The target was an MmcQ/YjbR family DNA-binding protein from Phenylobacterium.

Target sequence: MVTPDNLRHLALLLPETQEGDDHGKPAFLVGKKIFCTLSEEAAVVRLAAEDQHNLLEDGVIEAIPGYWGRKGWTRVHLPAADEARVKTLPRLAWDGVAPKRIPRP

Starting nanobody sequence: QVQLVESGGGLVQAGGSLRLSCAASGFTSSIPITAWFRRAPGKEREFVAAISWIRGTTYYADSVKGRFTISRDHAKNTVSLQMNSLRPEDTAVYYCAAMVLVLEGVESPEHYSYWGQGTRVTVSA

In silico complex, binder last:
């Protein structure tokens, strides 16, 4: 199982990423835009439409219902999710919101 | 899945009080905001009140400020709406809703991802 702390570490390695707060939950930002938030058992990440579609897994990785899901926001149940798959998510989310001026690693 | 179930609706005379409750179940650890909306017949959903789970910050529509109080109970995983000094114009179906992300303001129903079935409140003159 990937822990919230594992994901926090991975997110903070991404260029120009800062840790912030979303009403009491750790949030990760680049260019003042949130791309990931964390809670005890879940991560919420913004994914490009194709990535979101390809990663869906009932009960494990699900688009947020309604407006936010249509914008790529996706909830991940960390205890149930595949470790290798989850570890790719911070970079995928970051890439979708990071300003173009920042070189992609 | 997050599931929300409202209770506490009913018929009350103007000037009276009711307490609504919203019980949350399922995977709820990612929910920062729970809110109440209402819909009168022939009208759009209207924001009533919201509360932050972690910080307890409260938000109220101007029309209910001073009369309604939203609160949370961590042990029971519930949010309640105490409605005092009720008026006929408060007559509506009241819905509990949950927001997964608070990227914009809390008053827009389109930003809430999970909704209860509603509980009817009727305030007679």
């Amino acid at each position: 199982m990937v822990t919230p702390d594992n994901l926090r570490h991975l997110a903070l390695l991404l260029p120009e990423t800062q840790e912030g707060d979303d009403h009491g939950k750790p949030a990760f930002l680049v260019g003042k835009k949130i791309f990931c938030t964390l809670s005890e058992e879940a991560a919420v990440v913004r994914l490009a439409a194709e990535d979101q579609h390809n990663l869906l897994e009932d009960g494990v990785i699900e688009a947020i219902p309604g407006y936010w899901g249509r914008k790529g926001w996706t909830r991940v149940h960390l205890p149930a999710a595949d470790e290798a798959r989850v570890k790719t998510l911070p970079r995928l989310a970051w890439d979708g919101v990071a300003p173009k001026r920042i070189p992609r690693p | 899945q997050v599931q929300l179930v409202e209770s506490g609706g009913g018929l009350v005379q103007a000037g009276g009080s009711l307490r609504l409750s919203c019980a949350a179940s399922g995977f709820t650890s990612s929910i920062p905001i729970t809110a109440w909306f209402r819909r009168a017949p022939g009208k759009e959903r209207e924001f009533v009140a919201a509360i932050s789970w972690i910080r307890g910050t409260t938000y109220y529509a101007d029309s209910v400020k001073g009369r309604f109080t939203i609160s949370r109970d961590h042990a029971k995983n519930t949010v309640s709406l105490q409605m005092n000094s009720l008026r006929p114009e408060d007559t509506a179906v009241y819905y509990c809703a949950a927001m997964v992300l608070v990227l914009e303001g809390v008053e827009s129903p389109e930003h809430y991802s999970y909704w209860g079935q509603g509980t009817r409140v009727t305030v007679s003159a």

All structures and outcomes described here were predicted by a structural model, so they are plausible but untested by experiment.

The first design carried R55F in the binder's CDR2 (residues are numbered sequentially along each chain). With this change, the predicted verdict for binding was severe impairment. Arg55 had formed a salt bridge with the target's Asp21, whereas phenylalanine offers a carboxylate neither a positive charge nor a hydrogen bond. The variant could not be placed reliably on the target, so the missing bridge was only an inferred cause. The starting nanobody remained the current lead.

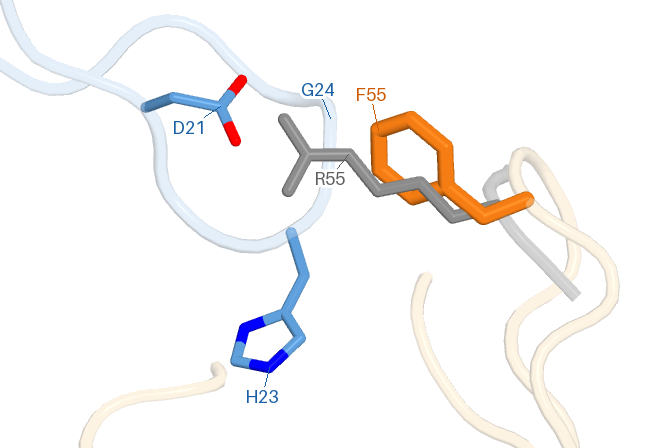
R55F near the target's Asp21, His23 and Gly24, with the old side chain in gray, the new one in orange and target residues in blue. These views use one predicted model apiece and draw its polar contacts as dashes; only those that persist from model to model count as bonds in the text.

Against the current lead, a design combining S30T in CDR1 with E104V in CDR3 likely lost on binding. Ser30 had made a backbone hydrogen bond to the target's Lys25 and another hydrogen bond to its Arg75, while Glu104 had rested against its Trp68. Both replacements branch close to the backbone, which may have strained the loops, but no dependable structure emerged and neither change could be blamed individually.

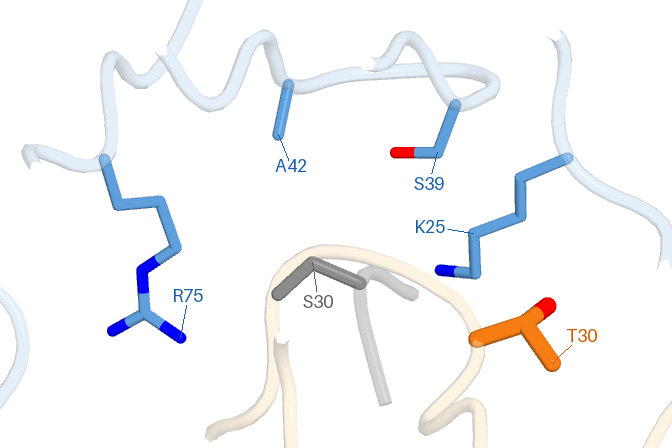
S30T, overlaid on the earlier design's pose, with the target's Lys25, Ser39, Ala42 and Arg75.

The L103Y variant of the binder was predicted to lose a great deal of affinity. Leu103, in CDR3, had nestled against a hydrophobic patch formed by the target's Ile34, Trp68 and Trp73. Tyrosine is longer, more rigid and polar at its tip, so it plausibly did not fit there, although its own contacts could not be established.

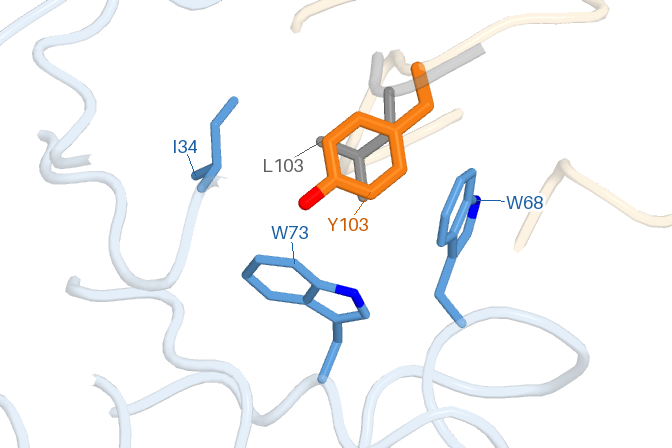
L103Y beside the target's Ile34, Trp68 and Trp73.

L101Y and H111W in the binder's CDR3, when compared with the current lead, produced much looser modelled binding. Leu101 had lain against the target's Val44, Trp68 and Trp73. His111 had touched the target's Tyr67 and Trp68 and made a backbone hydrogen bond to the latter. Enlarging two side chains around the same tryptophan may have crowded it, but the modelled complex was too uncertain to show this.

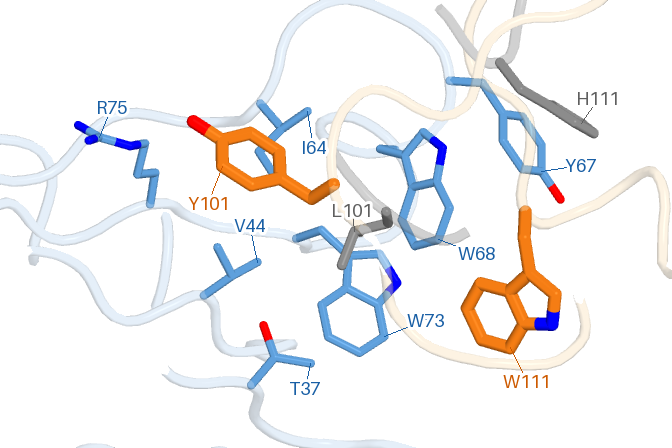
L101Y and H111W among target residues including Val44, Tyr67, Trp68 and Trp73.

One would have expected the next design, with S29R in CDR1 and S113K in CDR3, to bind far more weakly than the current lead. Ser29 had only grazed the target's Ser39 and Glu41, whereas Ser113 had sat against its Pro65 and hydrogen-bonded to that residue's backbone. A long lysine would struggle to reproduce such a short-range bond. With no reliable placement for the variant, however, the new arginine was also a suspect.

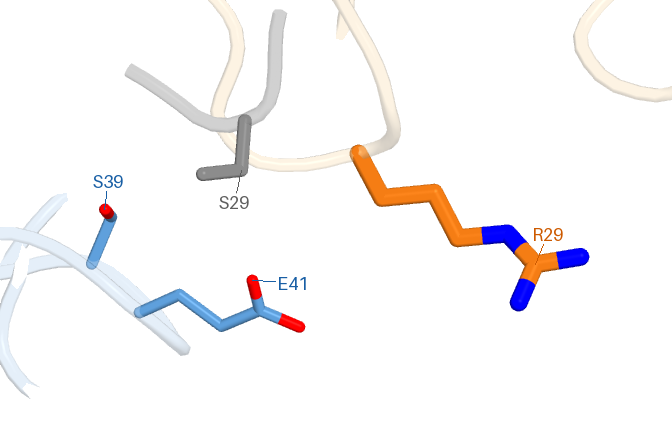
S29R, overlaid on the earlier design's pose, near the target's Ser39 and Glu41.

When R55N and Y59K were introduced together in CDR2, the computed verdict for binding was impairment. Asparagine is short and neutral, so it could not replace Arg55's salt bridge to the target's Asp21. Tyr59 had only brushed the target's His23, and a positive charge at that position did not rescue the design. Where the new side chains lay remained unclear.

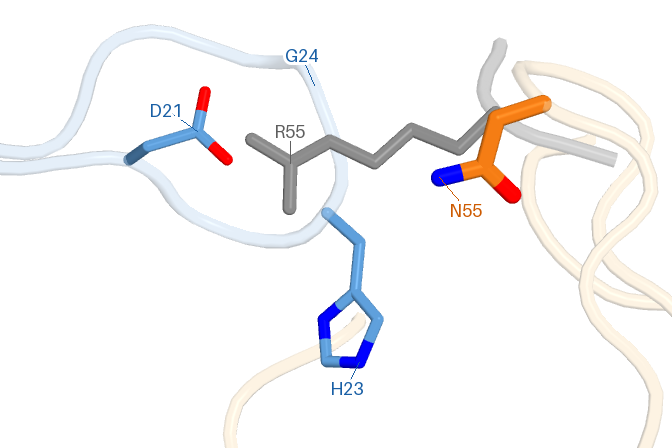
R55N with the target's Asp21, His23 and Gly24.

Against the current lead, R55K with L103V likely lost on binding. Lysine kept the charge that had paired with the target's Asp21, but lacked arginine's flat array of hydrogen-bond donors. Valine stayed hydrophobic but had less reach toward the target's Ile34, Trp68 and Trp73. Either difference could have mattered, and the model offered no trustworthy arrangement to inspect. Even conservative changes alter geometry.

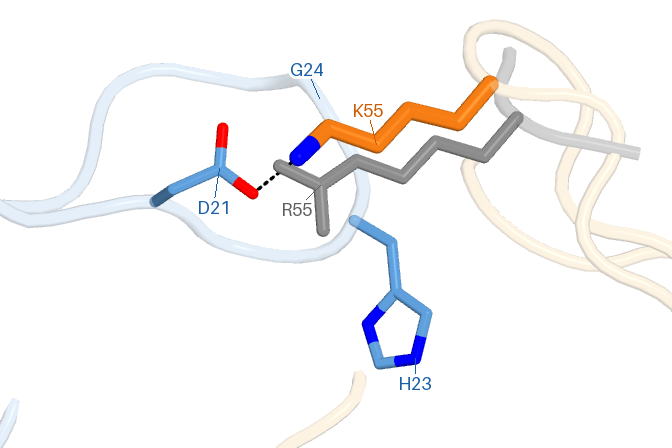
R55K beside the target's Asp21, His23 and Gly24.

The variant carrying P32Y in CDR1 and L103I in CDR3 gained predicted affinity and became the current lead. Pro32 had contacted the target's Lys25. Tyr32 kept that contact, reached the target's Asp22 and hydrogen-bonded to its Thr37, combining a ring's broad surface with a polar tip. Ile103 met the same hydrophobic patch as leucine had.

Elsewhere, the binder's Gln1 gained a hydrogen bond to target Glu62 and its Ile54 settled against target Lys25, while its Ser30 lost the bond to target Arg75. The contacts pointed toward the tyrosine, but this design could not separate the two changes. Both were carried forward.

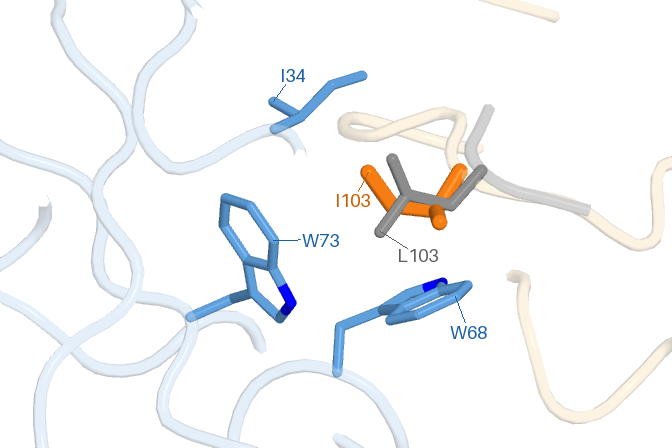
L103I with the target's Ile34, Trp68 and Trp73.

R55Y in the binder, when compared with this new lead, produced looser predicted binding. Like arginine, Tyr55 lay against the target's His23 and Gly24, but it offered the target's Asp21 a neutral hydrogen bond in place of a salt bridge. In CDR3, Leu101 also lost contact with target Val44, and Ile103 with target Ile34. Together with the earlier replacements, this suggested that the site preferred arginine's combination of charge and shape.

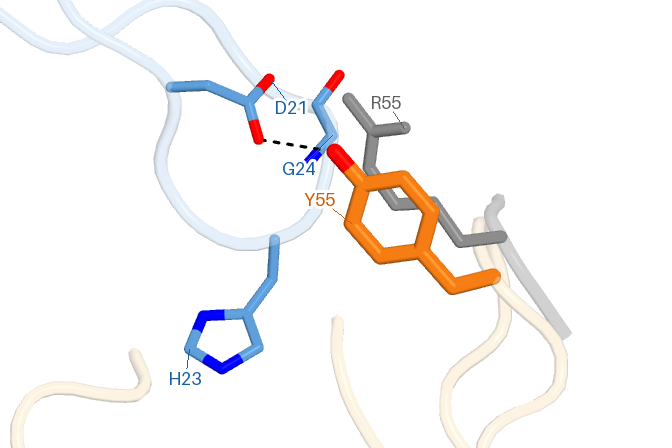
R55Y near the target's Asp21, His23 and Gly24.

One would have expected a design with V102L and S113K, both in CDR3, to bind much more weakly than the current lead. Val102 had touched the target's His23, and Ser113 had held the backbone of its Pro65. The variant found no convincing orientation. Both designs containing S113K had now fared very poorly, which cast suspicion on the lysine, although each also carried a second change.

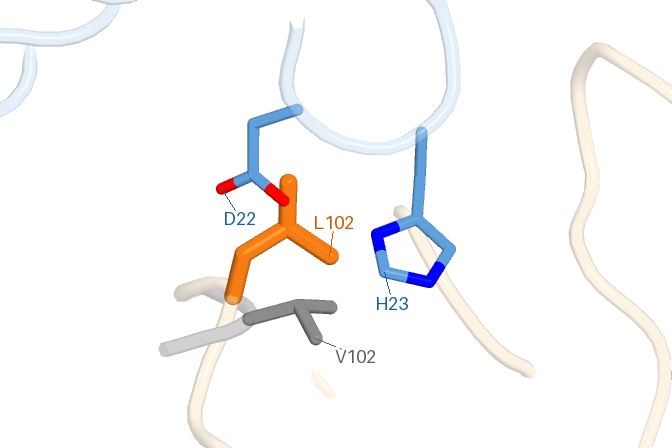
V102L, overlaid on the earlier design's pose, beside the target's Asp22 and His23.

When Y32P and I103P were introduced, the predicted verdict for binding was impairment. Pro32 kept the target's Lys25 but gave up its Asp22 and Thr37, while Pro103 kept the target's Trp68 but left its Ile34 and Trp73. Other contacts shifted too: the binder's Phe27 gained contacts with target Arg75 and Val76, while its Ser29 and Ile54 let go of target Lys25. The gains apparently did not make up for the prolines' shorter reach, and the lead stood.

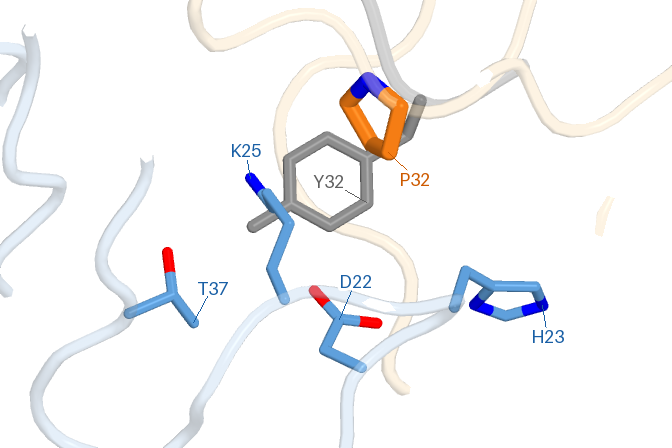
Y32P with the target's Asp22, His23, Lys25 and Thr37.

The I31F variant, altered in CDR1, was computed to lose affinity. Binder residue 31 made a backbone hydrogen bond to the target's Lys25 both before and after, so its own contact did not explain the result. Farther away, the binder gained contacts with target Ser39 and His23 but lost those with Glu62, Val44 and Ile34. The larger ring may have shifted how the nanobody sat, drawing CDR3 partly off the hydrophobic patch.

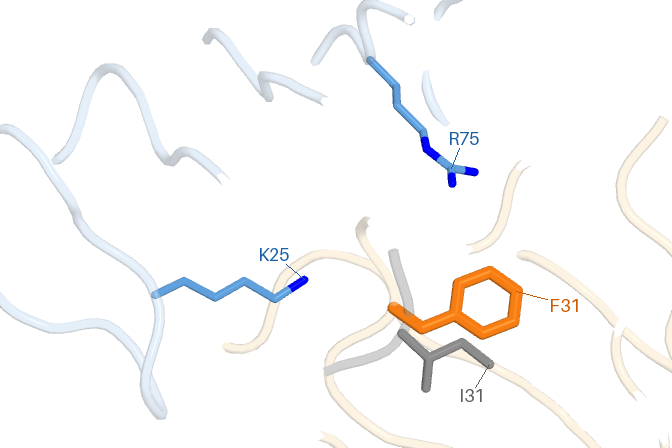
I31F near the target's Lys25 and Arg75.

E110F in the binder's CDR3, when compared with the current lead, produced far looser modelled binding. Glu110 had leaned against the target's Tyr67. Two aromatic rings can pack well together, but only if their geometry allows it, and here no credible complex was found. The old contact alone did not account for so large an effect.

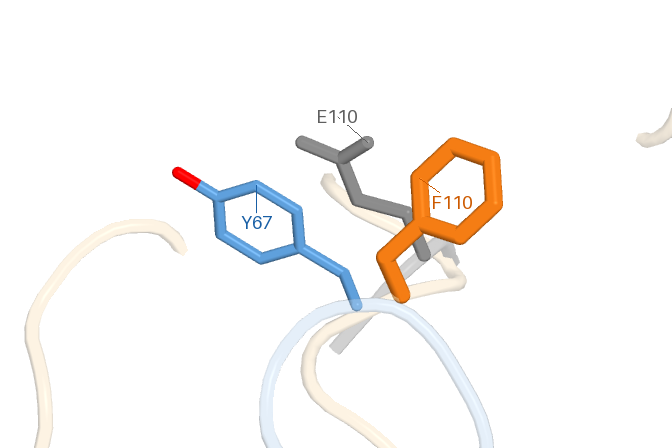
E110F beside the target's Tyr67.

One would have expected the F27N variant, changed in CDR1, to bind the target more tightly than the current lead, and it took over that role. Phe27 had lain against the target's Arg75 and His77, whereas Asn27 scarcely reached Arg75. The bond from the binder's Gln1 to target Glu62 disappeared as well, so the contacts did not explain the gain. Perhaps a small polar residue was easier to accommodate beside this polar part of the target than a bulky hydrophobic ring.

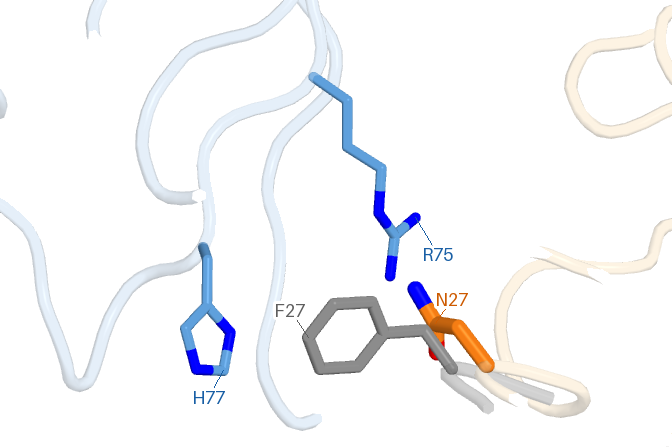
F27N with the target's Arg75 and His77.

When Y32P alone was introduced into that lead, the predicted verdict for binding was severe impairment. The contact with the target's Asp22 and the hydrogen bond to its Thr37 vanished, and proline only skimmed its Lys25. The binder's Ser30 regained a bond to target Arg75, but its Ser29 lost a backbone bond to target Lys25 and its Leu101 left target Val44. By isolating position 32, this reversal showed that the modelled interface depended heavily on the tyrosine, which was kept.

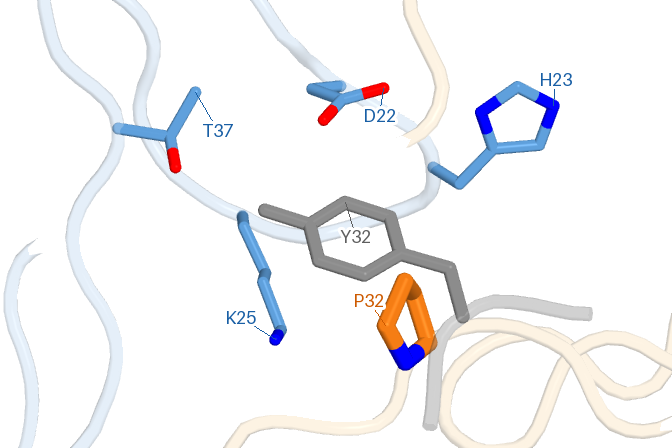
Y32P among the target's Asp22, His23, Lys25 and Thr37.

Against the current lead, H111F in CDR3 likely tied on binding. Phenylalanine rested against the target's Tyr67 and Trp68 just as histidine had, suggesting that a flat ring of modest size mattered more here than histidine's polar nitrogens. With no clear gain, His111 stayed.

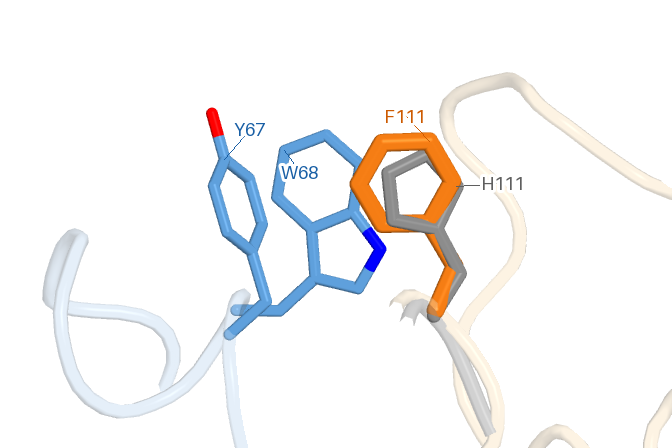
H111F beside the target's Tyr67 and Trp68.

The best design overall carried F27N, P32Y and L103I. It was predicted to bind far better than the starting nanobody, with moderate confidence in the modelled interface.

Final sequence: QVQLVESGGGLVQAGGSLRLSCAASGNTSSIYITAWFRRAPGKEREFVAAISWIRGTTYYADSVKGRFTISRDHAKNTVSLQMNSLRPEDTAVYYCAAMVLVIEGVESPEHYSYWGQGTRVTVSA

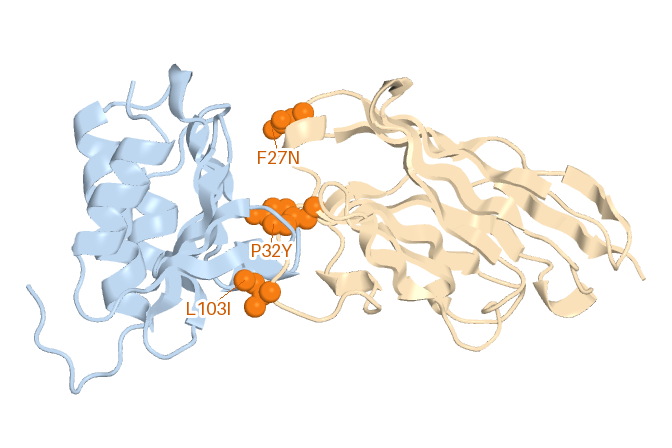
The whole final complex, with the target in pale blue, the binder in pale orange and the side chains changed by F27N, P32Y and L103I as orange spheres.

Taken together, the predictions favored a binder that served two kinds of target surface. On the polar one, they favored tyrosine at binder position 32, lying against the target's Asp22 and Lys25 and bonding to its Thr37, and arginine at position 55, paired with the target's Asp21. On the hydrophobic one, formed by the target's Ile34, Val44, Trp68 and Trp73, they favored medium-sized aliphatic side chains: leucine at binder position 101 and isoleucine or leucine at 103. Around these, they accepted histidine or phenylalanine at 111, retained serine at 113 beside the target's Pro65, and preferred asparagine to phenylalanine at 27.

The predictions argued against returning binder position 32 to proline, and against phenylalanine at 31, 55 or 110 and tyrosine at 55 or 103. Lysine at 113, larger rings at 101 and 111, and valine or proline at 103 also looked unfavorable, though only on the evidence of paired changes.